User: The target is an SKP1 component dimerisation domain-containing protein from rosids.

Target sequence: MKVDLDTISELILAANYLNLPGLLDLSCQTLADYIKDKTPEDVREIFKIQNDFTPEEEAAVRKENVWAFE

Starting minibinder: MLKEIKKKFKEVKDFNNEEVYEFFKLLYLIDEIIRYLKKRIKKIKKSKFSSKEYRKYTILLTLFIPAFNFVEKKFFEEIKKLQ

Co-folded model of the target and the binder:
């Protein structure tokens, strides 16, 4: 399943809105495969998420996730 | 949600299962994105509200939350195979 990112996003939103669990699963798998080898920074750039937080604000987000490596 | 995932991963990490490890990393990645999106939305509400930015980040959240739930399902399905 090789589709561009805009198509994947539209499919997830449509499947969720229309309650189509088979399509939702397939579309989510495609998104997961697309991002699985990316860093959080890469993903933010791909989805055009603005990084206008201060270093302190960004550290607060990462601090909430540090539990995963304990 | 991640608490249960972390607990279960620690229980099976000695199996060195590549699929479980990859799903765990992916859950961590998606969770970080979701947390970042939630902080962006909170910041937008506290500042001069922009409906375009609010809509953008809420749409992204409705994209990544289903993705997280899907990967979580796969993570636990793979763990079940080890047990």
């Amino acid at each position: 399943m090789k589709v561009d990112l805009d198509t994947i996003s539209e499919l997830i939103l449509a499947a969720n809105y229309l309650n189509l669990p088979g399509l939702l699963d397939l579309s989510c798998q495609t998104l997961a495969d697309y991002i699985k080898d990316k860093t959080p920074e890469d993903v933010r750039e791909i989805f055009k998420i603005q990084n206008d937080f201060t270093p302190e604000e960004e550290a607060a987000v990462r601090k909430e996730n540090v539990w995963a490596f304990e | 949600m991640l608490k249960e995932i972390k607990k279960k991963f620690k229980e099976v990490k000695d199996f060195n299962n590549e699929e479980v490890y990859e799903f765990f990393k992916l859950l961590y990645l998606i969770d970080e994105i979701i947390r970042y999106l939630k902080k962006r939305i909170k910041k937008i509400k506290k500042s001069k509200f922009s409906s375009k930015e609010y809509r953008k980040y809420t749409i992204l959240l409705t994209l990544f939350i289903p993705a997280f739930n899907f990967v979580e399902k796969k993570f636990f399905e793979e763990i079940k195979k080890l047990q």

Reply: The structures and binding effects that follow, however plausible, are computed rather than measured.

User: Say whether L63I in the binder raises binding.

Reply: It does, in the prediction, and this candidate becomes the reference for comparison. Ile63 keeps the target's Ser9 and trades Ile12, Leu31 and Phe47 for Leu13, which the binder's Thr62 now also meets. The branched side chain may fit this greasy surface better.

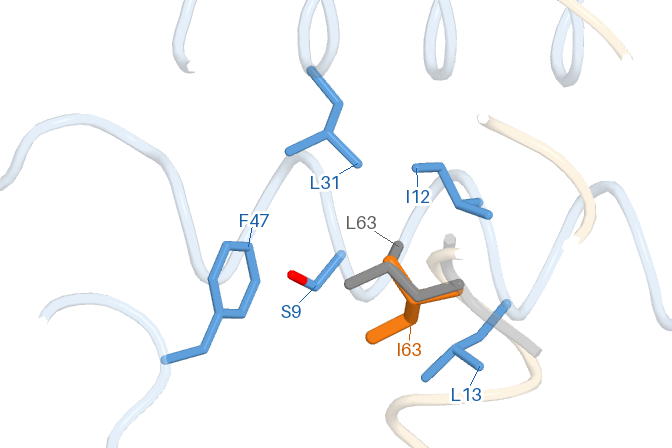
L63I, with the old side chain gray, the new one orange, and target Ser9, Ile12, Leu13, Leu31 and Phe47 blue. These views use one predicted model apiece and draw its polar contacts as dashes; a bond that most other predictions lack is treated as absent in the text.

User: Evaluate the effect of P66N on affinity.

Reply: Predicted affinity increases, so the reference takes Asn66. Proline touched only the target's Ile12; asparagine adds Leu24 and a hydrogen bond to Asn16. Removing proline from a helix may itself help.

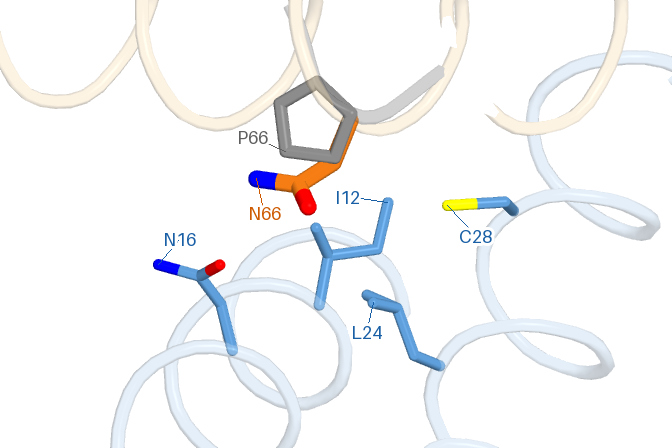
P66N beside target Ile12, Asn16 and Leu24.

User: With L26F and F70A, is binding tightened or loosened?

Reply: Greatly loosened, by the look of the model. Phe26 loses leucine's contact with the target's Ile35, as does the binder's Ile30. Ala70 only grazes the Asp25 and Cys28 that phenylalanine covered along with Gln29. Either replacement could be responsible.

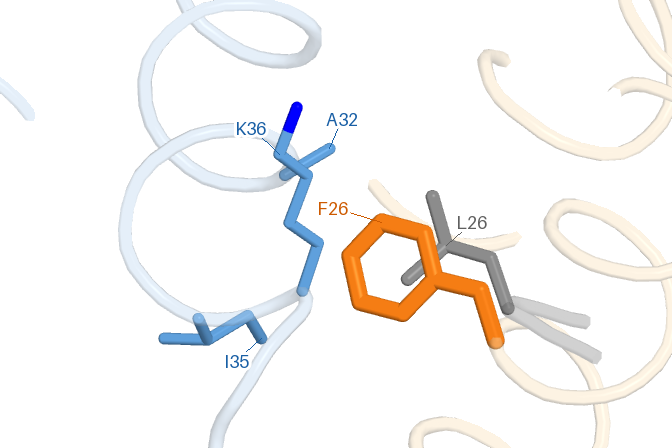
L26F beside target Ala32, Ile35 and Lys36.

User: Do I33A and F64D raise binding?

Reply: They don't; predicted binding falls sharply. Ala33 leaves the target's Pro40 and Val43 for Phe47, while Asp64 keeps Phe47 but loses Val43. Shrinking one hydrophobic side chain and charging another probably both suit this nonpolar patch poorly.

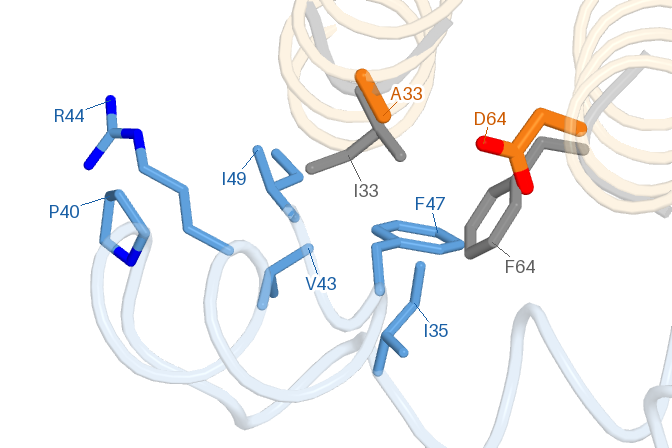
I33A and F64D beside target Pro40, Val43 and Phe47.

User: Evaluate the effect of Y36T with A67V.

Reply: Predicted affinity increases greatly, and both join the reference. Thr36 keeps the target's Arg44 and exchanges Phe53 for Ile49 and Asn51. Where alanine merely brushed the target's Cys28 and Leu31, Val67 sits against both and Ala32, plausibly filling a gap. Their separate contributions are unknown.

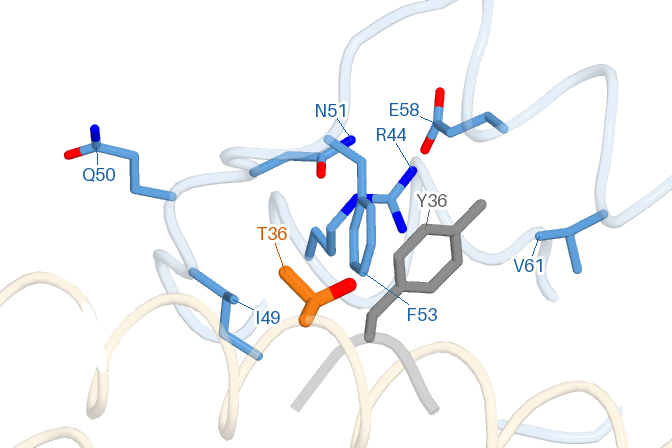
Y36T beside target Arg44, Ile49, Asn51 and Phe53.

User: With I33V and T62V, is binding tightened or loosened?

Reply: Seemingly neither, in the model, so the reference stays. The shorter Val33 loses the target's Pro40 but retains Val43, and Val62 meets Leu13 as threonine did. The nonpolar contact largely survives.

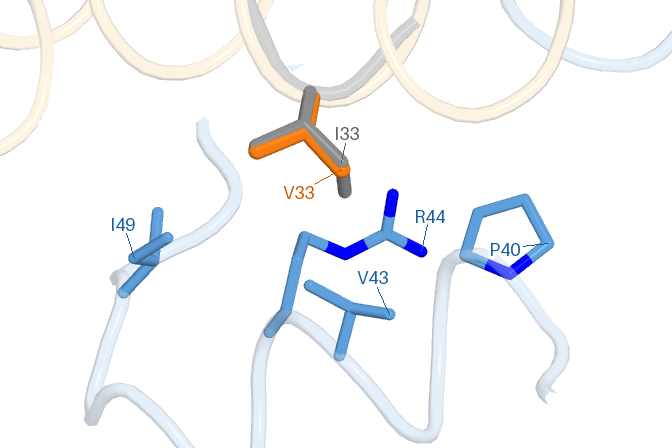
I33V beside target Pro40 and Val43.

User: Say whether L37W with K39E raises binding.

Reply: It doesn't; predicted binding drops steeply. Trp37 shifts from the target's Ile49 to Phe47, and Glu39 loses lysine's hold on Asp52 and Phe53. Distant binder contacts with Trp67 and Ala68 also vanish, suggesting that the whole binder sits differently.

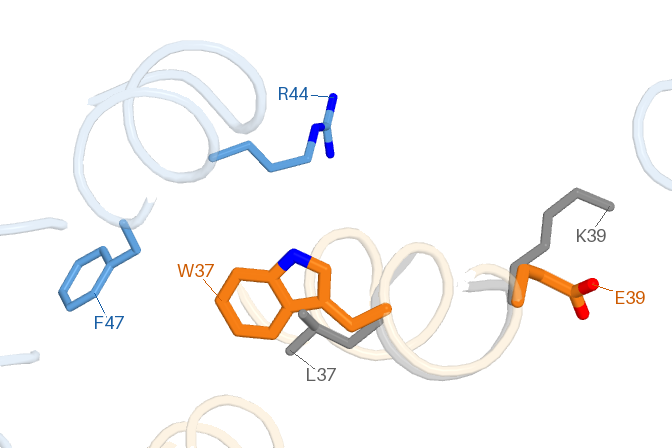
L37W and K39E near target Arg44 and Phe47, with the old binder laid onto the new pose.

User: How do L37Y and F70R affect affinity?

Reply: Computed affinity decreases greatly, despite new polar bonds. Tyr37 keeps the target's Ile49 and hydrogen-bonds to Phe47's backbone; Arg70 adds a salt bridge to Asp25 and a hydrogen bond to Gln29. But the binder's Leu60 loses Phe47 and Ile49, perhaps crowded out by the ring at 37.

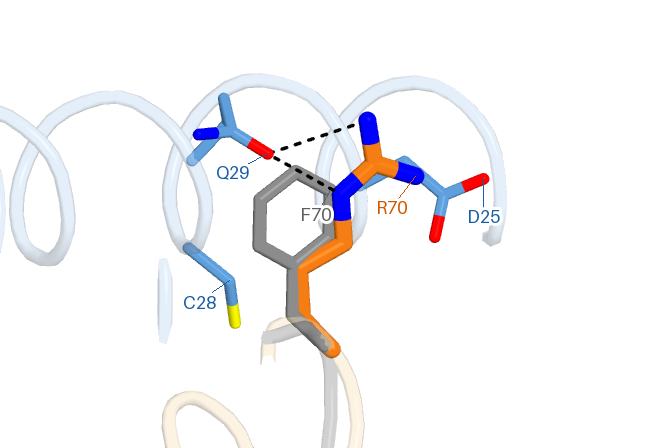
F70R beside target Asp25, Cys28 and Gln29.

User: With L26F and N66Y, is binding tightened or loosened?

Reply: Loosened, going by the prediction. Tyr66 hydrogen-bonds to the target's Asn16 but loses Leu24. Phe26 adds Ala32, yet the binder's Leu29 and Ile30 both leave Ile35. Both L26F candidates disturb that spot, which suggests the ring is too bulky without isolating it.

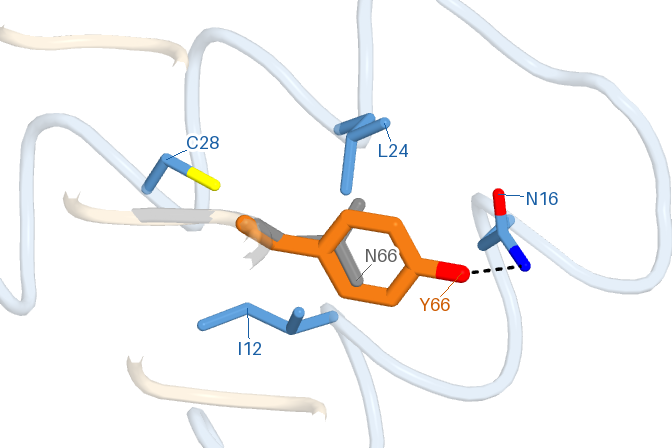
N66Y beside target Ile12, Asn16 and Leu24.

User: Does Y28F raise binding?

Reply: It doesn't; predicted binding is flat. The ring still lies against the target's Asn65 and Phe69, so the lost hydroxyl's hydrogen bond to Asn65 appears dispensable.

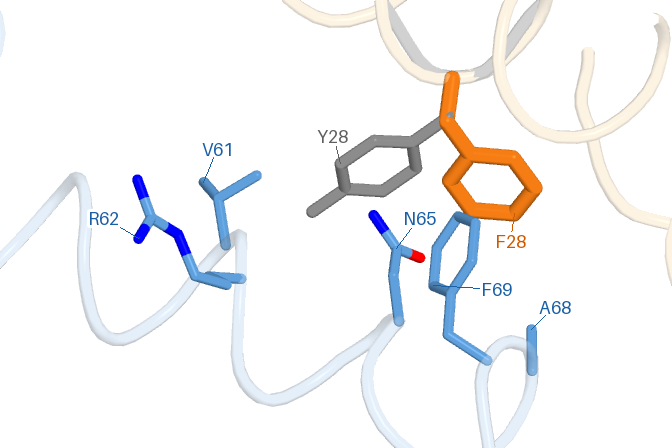
Y28F beside target Asn65 and Phe69.

User: Evaluate the effect of Y57S with F70A.

Reply: No discernible effect on predicted affinity. Ser57 gives up the target's Ile49 and a hydrogen bond to Gln50's backbone, and Ala70 again only skims Asp25 and Cys28. The contacts don't explain this tolerance, but it casts more suspicion on L26F in the earlier pairing with F70A.

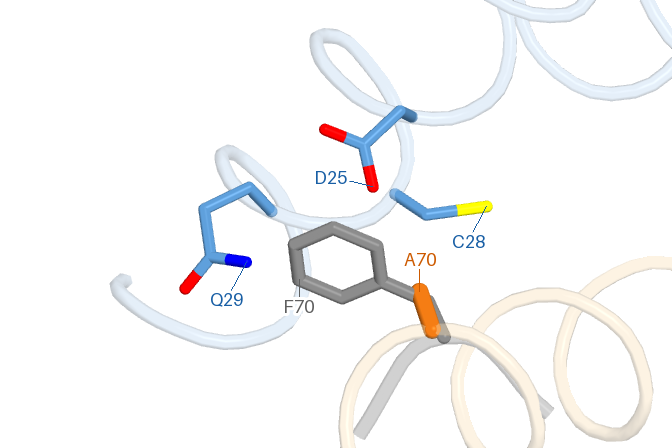
F70A beside target Asp25, Cys28 and Gln29.

User: With K39E alone, is binding tightened or loosened?

Reply: Apparently neither, as modelled. Glu39 touches the target's Asp52 and Phe53 as lysine did, though the binder's Lys43 loses its salt bridge to Asp52. This points to L37W as the main problem in their shared candidate.

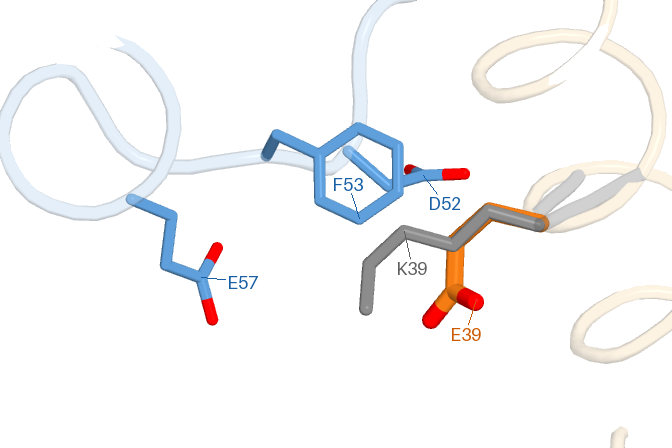
K39E beside target Asp52 and Phe53.

User: Say whether R40K raises binding.

Reply: It doesn't; it lowers predicted binding. Lys40 keeps the salt bridge to the target's Asp52 and gains a hydrogen bond to Gln50, but no longer lies against Asp52. Arginine's broad, flat tip may fit this loop better. The binder's Tyr28 also loses its bond to Asn65.

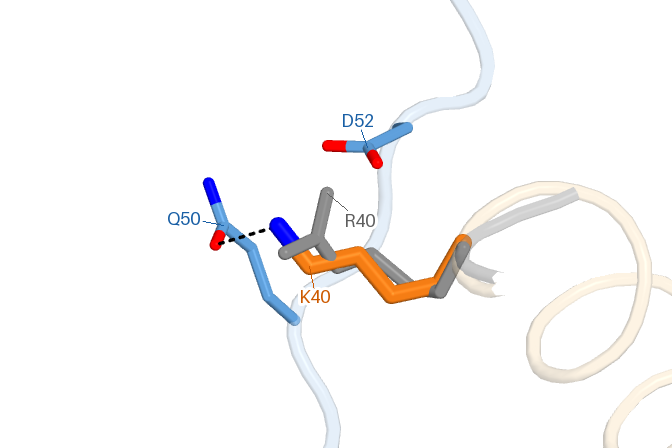
R40K beside target Gln50 and Asp52.

User: What is the effect of N66L on affinity?

Reply: Nothing discernible in the prediction. Leu66 touches the target's Ile12 and Asn16, loses Leu24 and cannot hydrogen-bond through its side chain. The gain from P66N may therefore owe more to removing proline than to polarity.

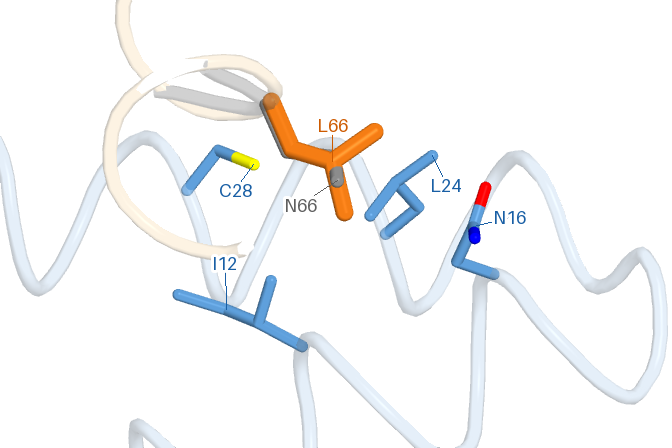
N66L beside target Ile12, Asn16 and Leu24.

User: With I33F and F70Y, is binding tightened or loosened?

Reply: Much loosened, by the look of the model. Phe33 adds the target's Arg44 to Pro40 and Val43, and Tyr70 adds a hydrogen bond to Gln29. However, the binder's Leu29 loses Ile35 and its Phe9 loses Ala68. Extra bulk may prop the interface apart, though neither replacement is isolated.

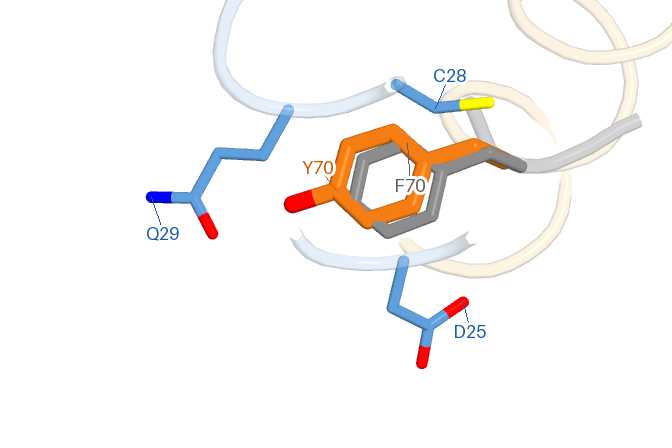
F70Y beside target Asp25, Cys28 and Gln29.

User: Do Y28I and I59N raise binding?

Reply: They don't; computed binding is level. Ile28 keeps the target's Asn65 and Phe69 without tyrosine's hydrogen bond, and Asn59 still meets Leu13. Both positions seem permissive.

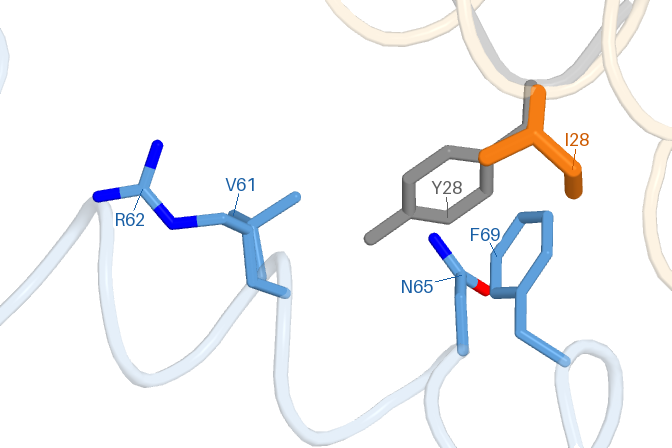
Y28I beside target Asn65 and Phe69.

User: Evaluate the effect of K56I.

Reply: Predicted affinity is essentially unchanged. Lysine hydrogen-bonded to the backbone of the target's Lys48, whereas Ile56 finds no lasting partner. That bond probably contributes little.

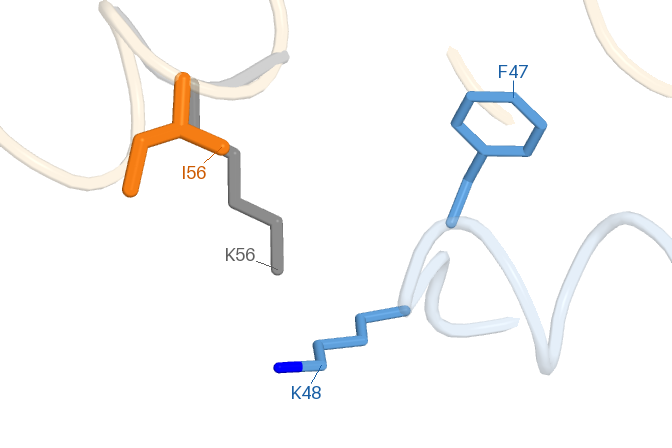
K56I beside target Phe47 and Lys48.

User: With F9Y and I59N, is binding tightened or loosened?

Reply: Tightened, according to the prediction, and both enter the reference. Tyr9 and Asn59 touch the target's Ala68 and Leu13 respectively, as their predecessors did, while Ile12 passes from the binder's Asn66 to Ile63. These contacts don't explain the gain, and neither replacement is tested alone.

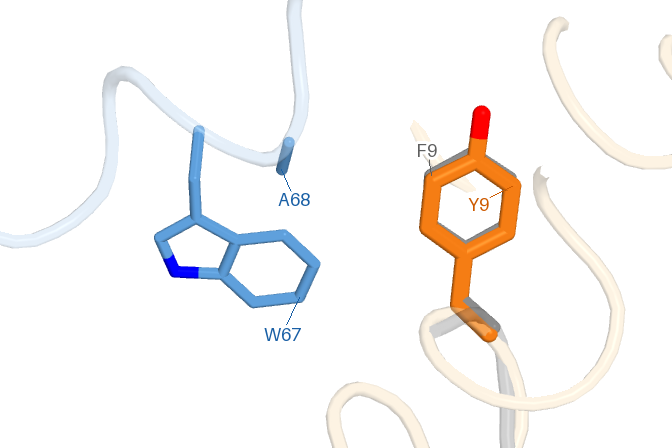
F9Y beside target Trp67 and Ala68.

User: Which design is best overall, and what does this target want?

Reply: The best carries F9Y, Y36T, I59N, L63I, P66N and A67V, and is predicted to bind far better than the start.

Its sequence is: MLKEIKKKYKEVKDFNNEEVYEFFKLLYLIDEIIRTLKKRIKKIKKSKFSSKEYRKYTNLLTIFINVFNFVEKKFFEEIKKLQ

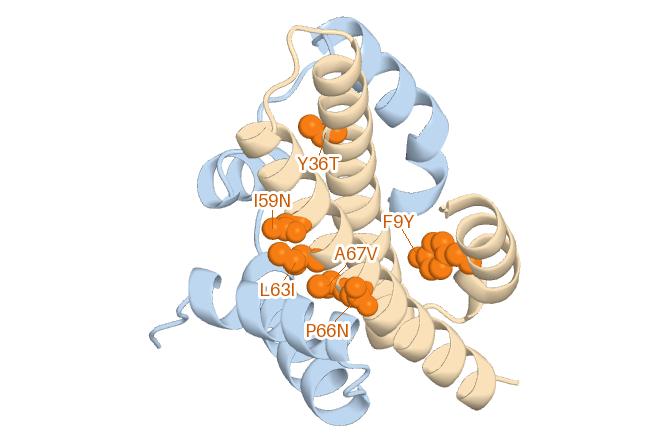
The final complex, with the target pale blue, the binder pale orange and the changed side chains as orange spheres.

The predictions favor a closely fitted hydrophobic core. From the binder's second helix, aliphatic Leu26, Leu29, Ile30, Ile33 and Leu37 cover the target's Ile35, Pro40, Val43 and Ile49. From the third, Leu60 and Phe64 meet Phe47, Ile63 meets Ile12 and Leu13, and Val67 meets Cys28, Leu31 and Ala32.

Around that core, they favor arginine over lysine at binder position 40, facing the target's Asp52, and asparagine or leucine over proline at 66. Small Thr36 is favored together with Val67, and Tyr9 together with Asn59. Binder positions 28, 39 and 56 tolerate the replacements tried.

They disfavor candidates with aromatic rings at binder positions 26, 33 or 37, or with Ala33 and a charge at 64, although all that evidence comes from paired replacements. Added hydrogen bonds and salt bridges do not appear to make up for disturbed hydrophobic packing.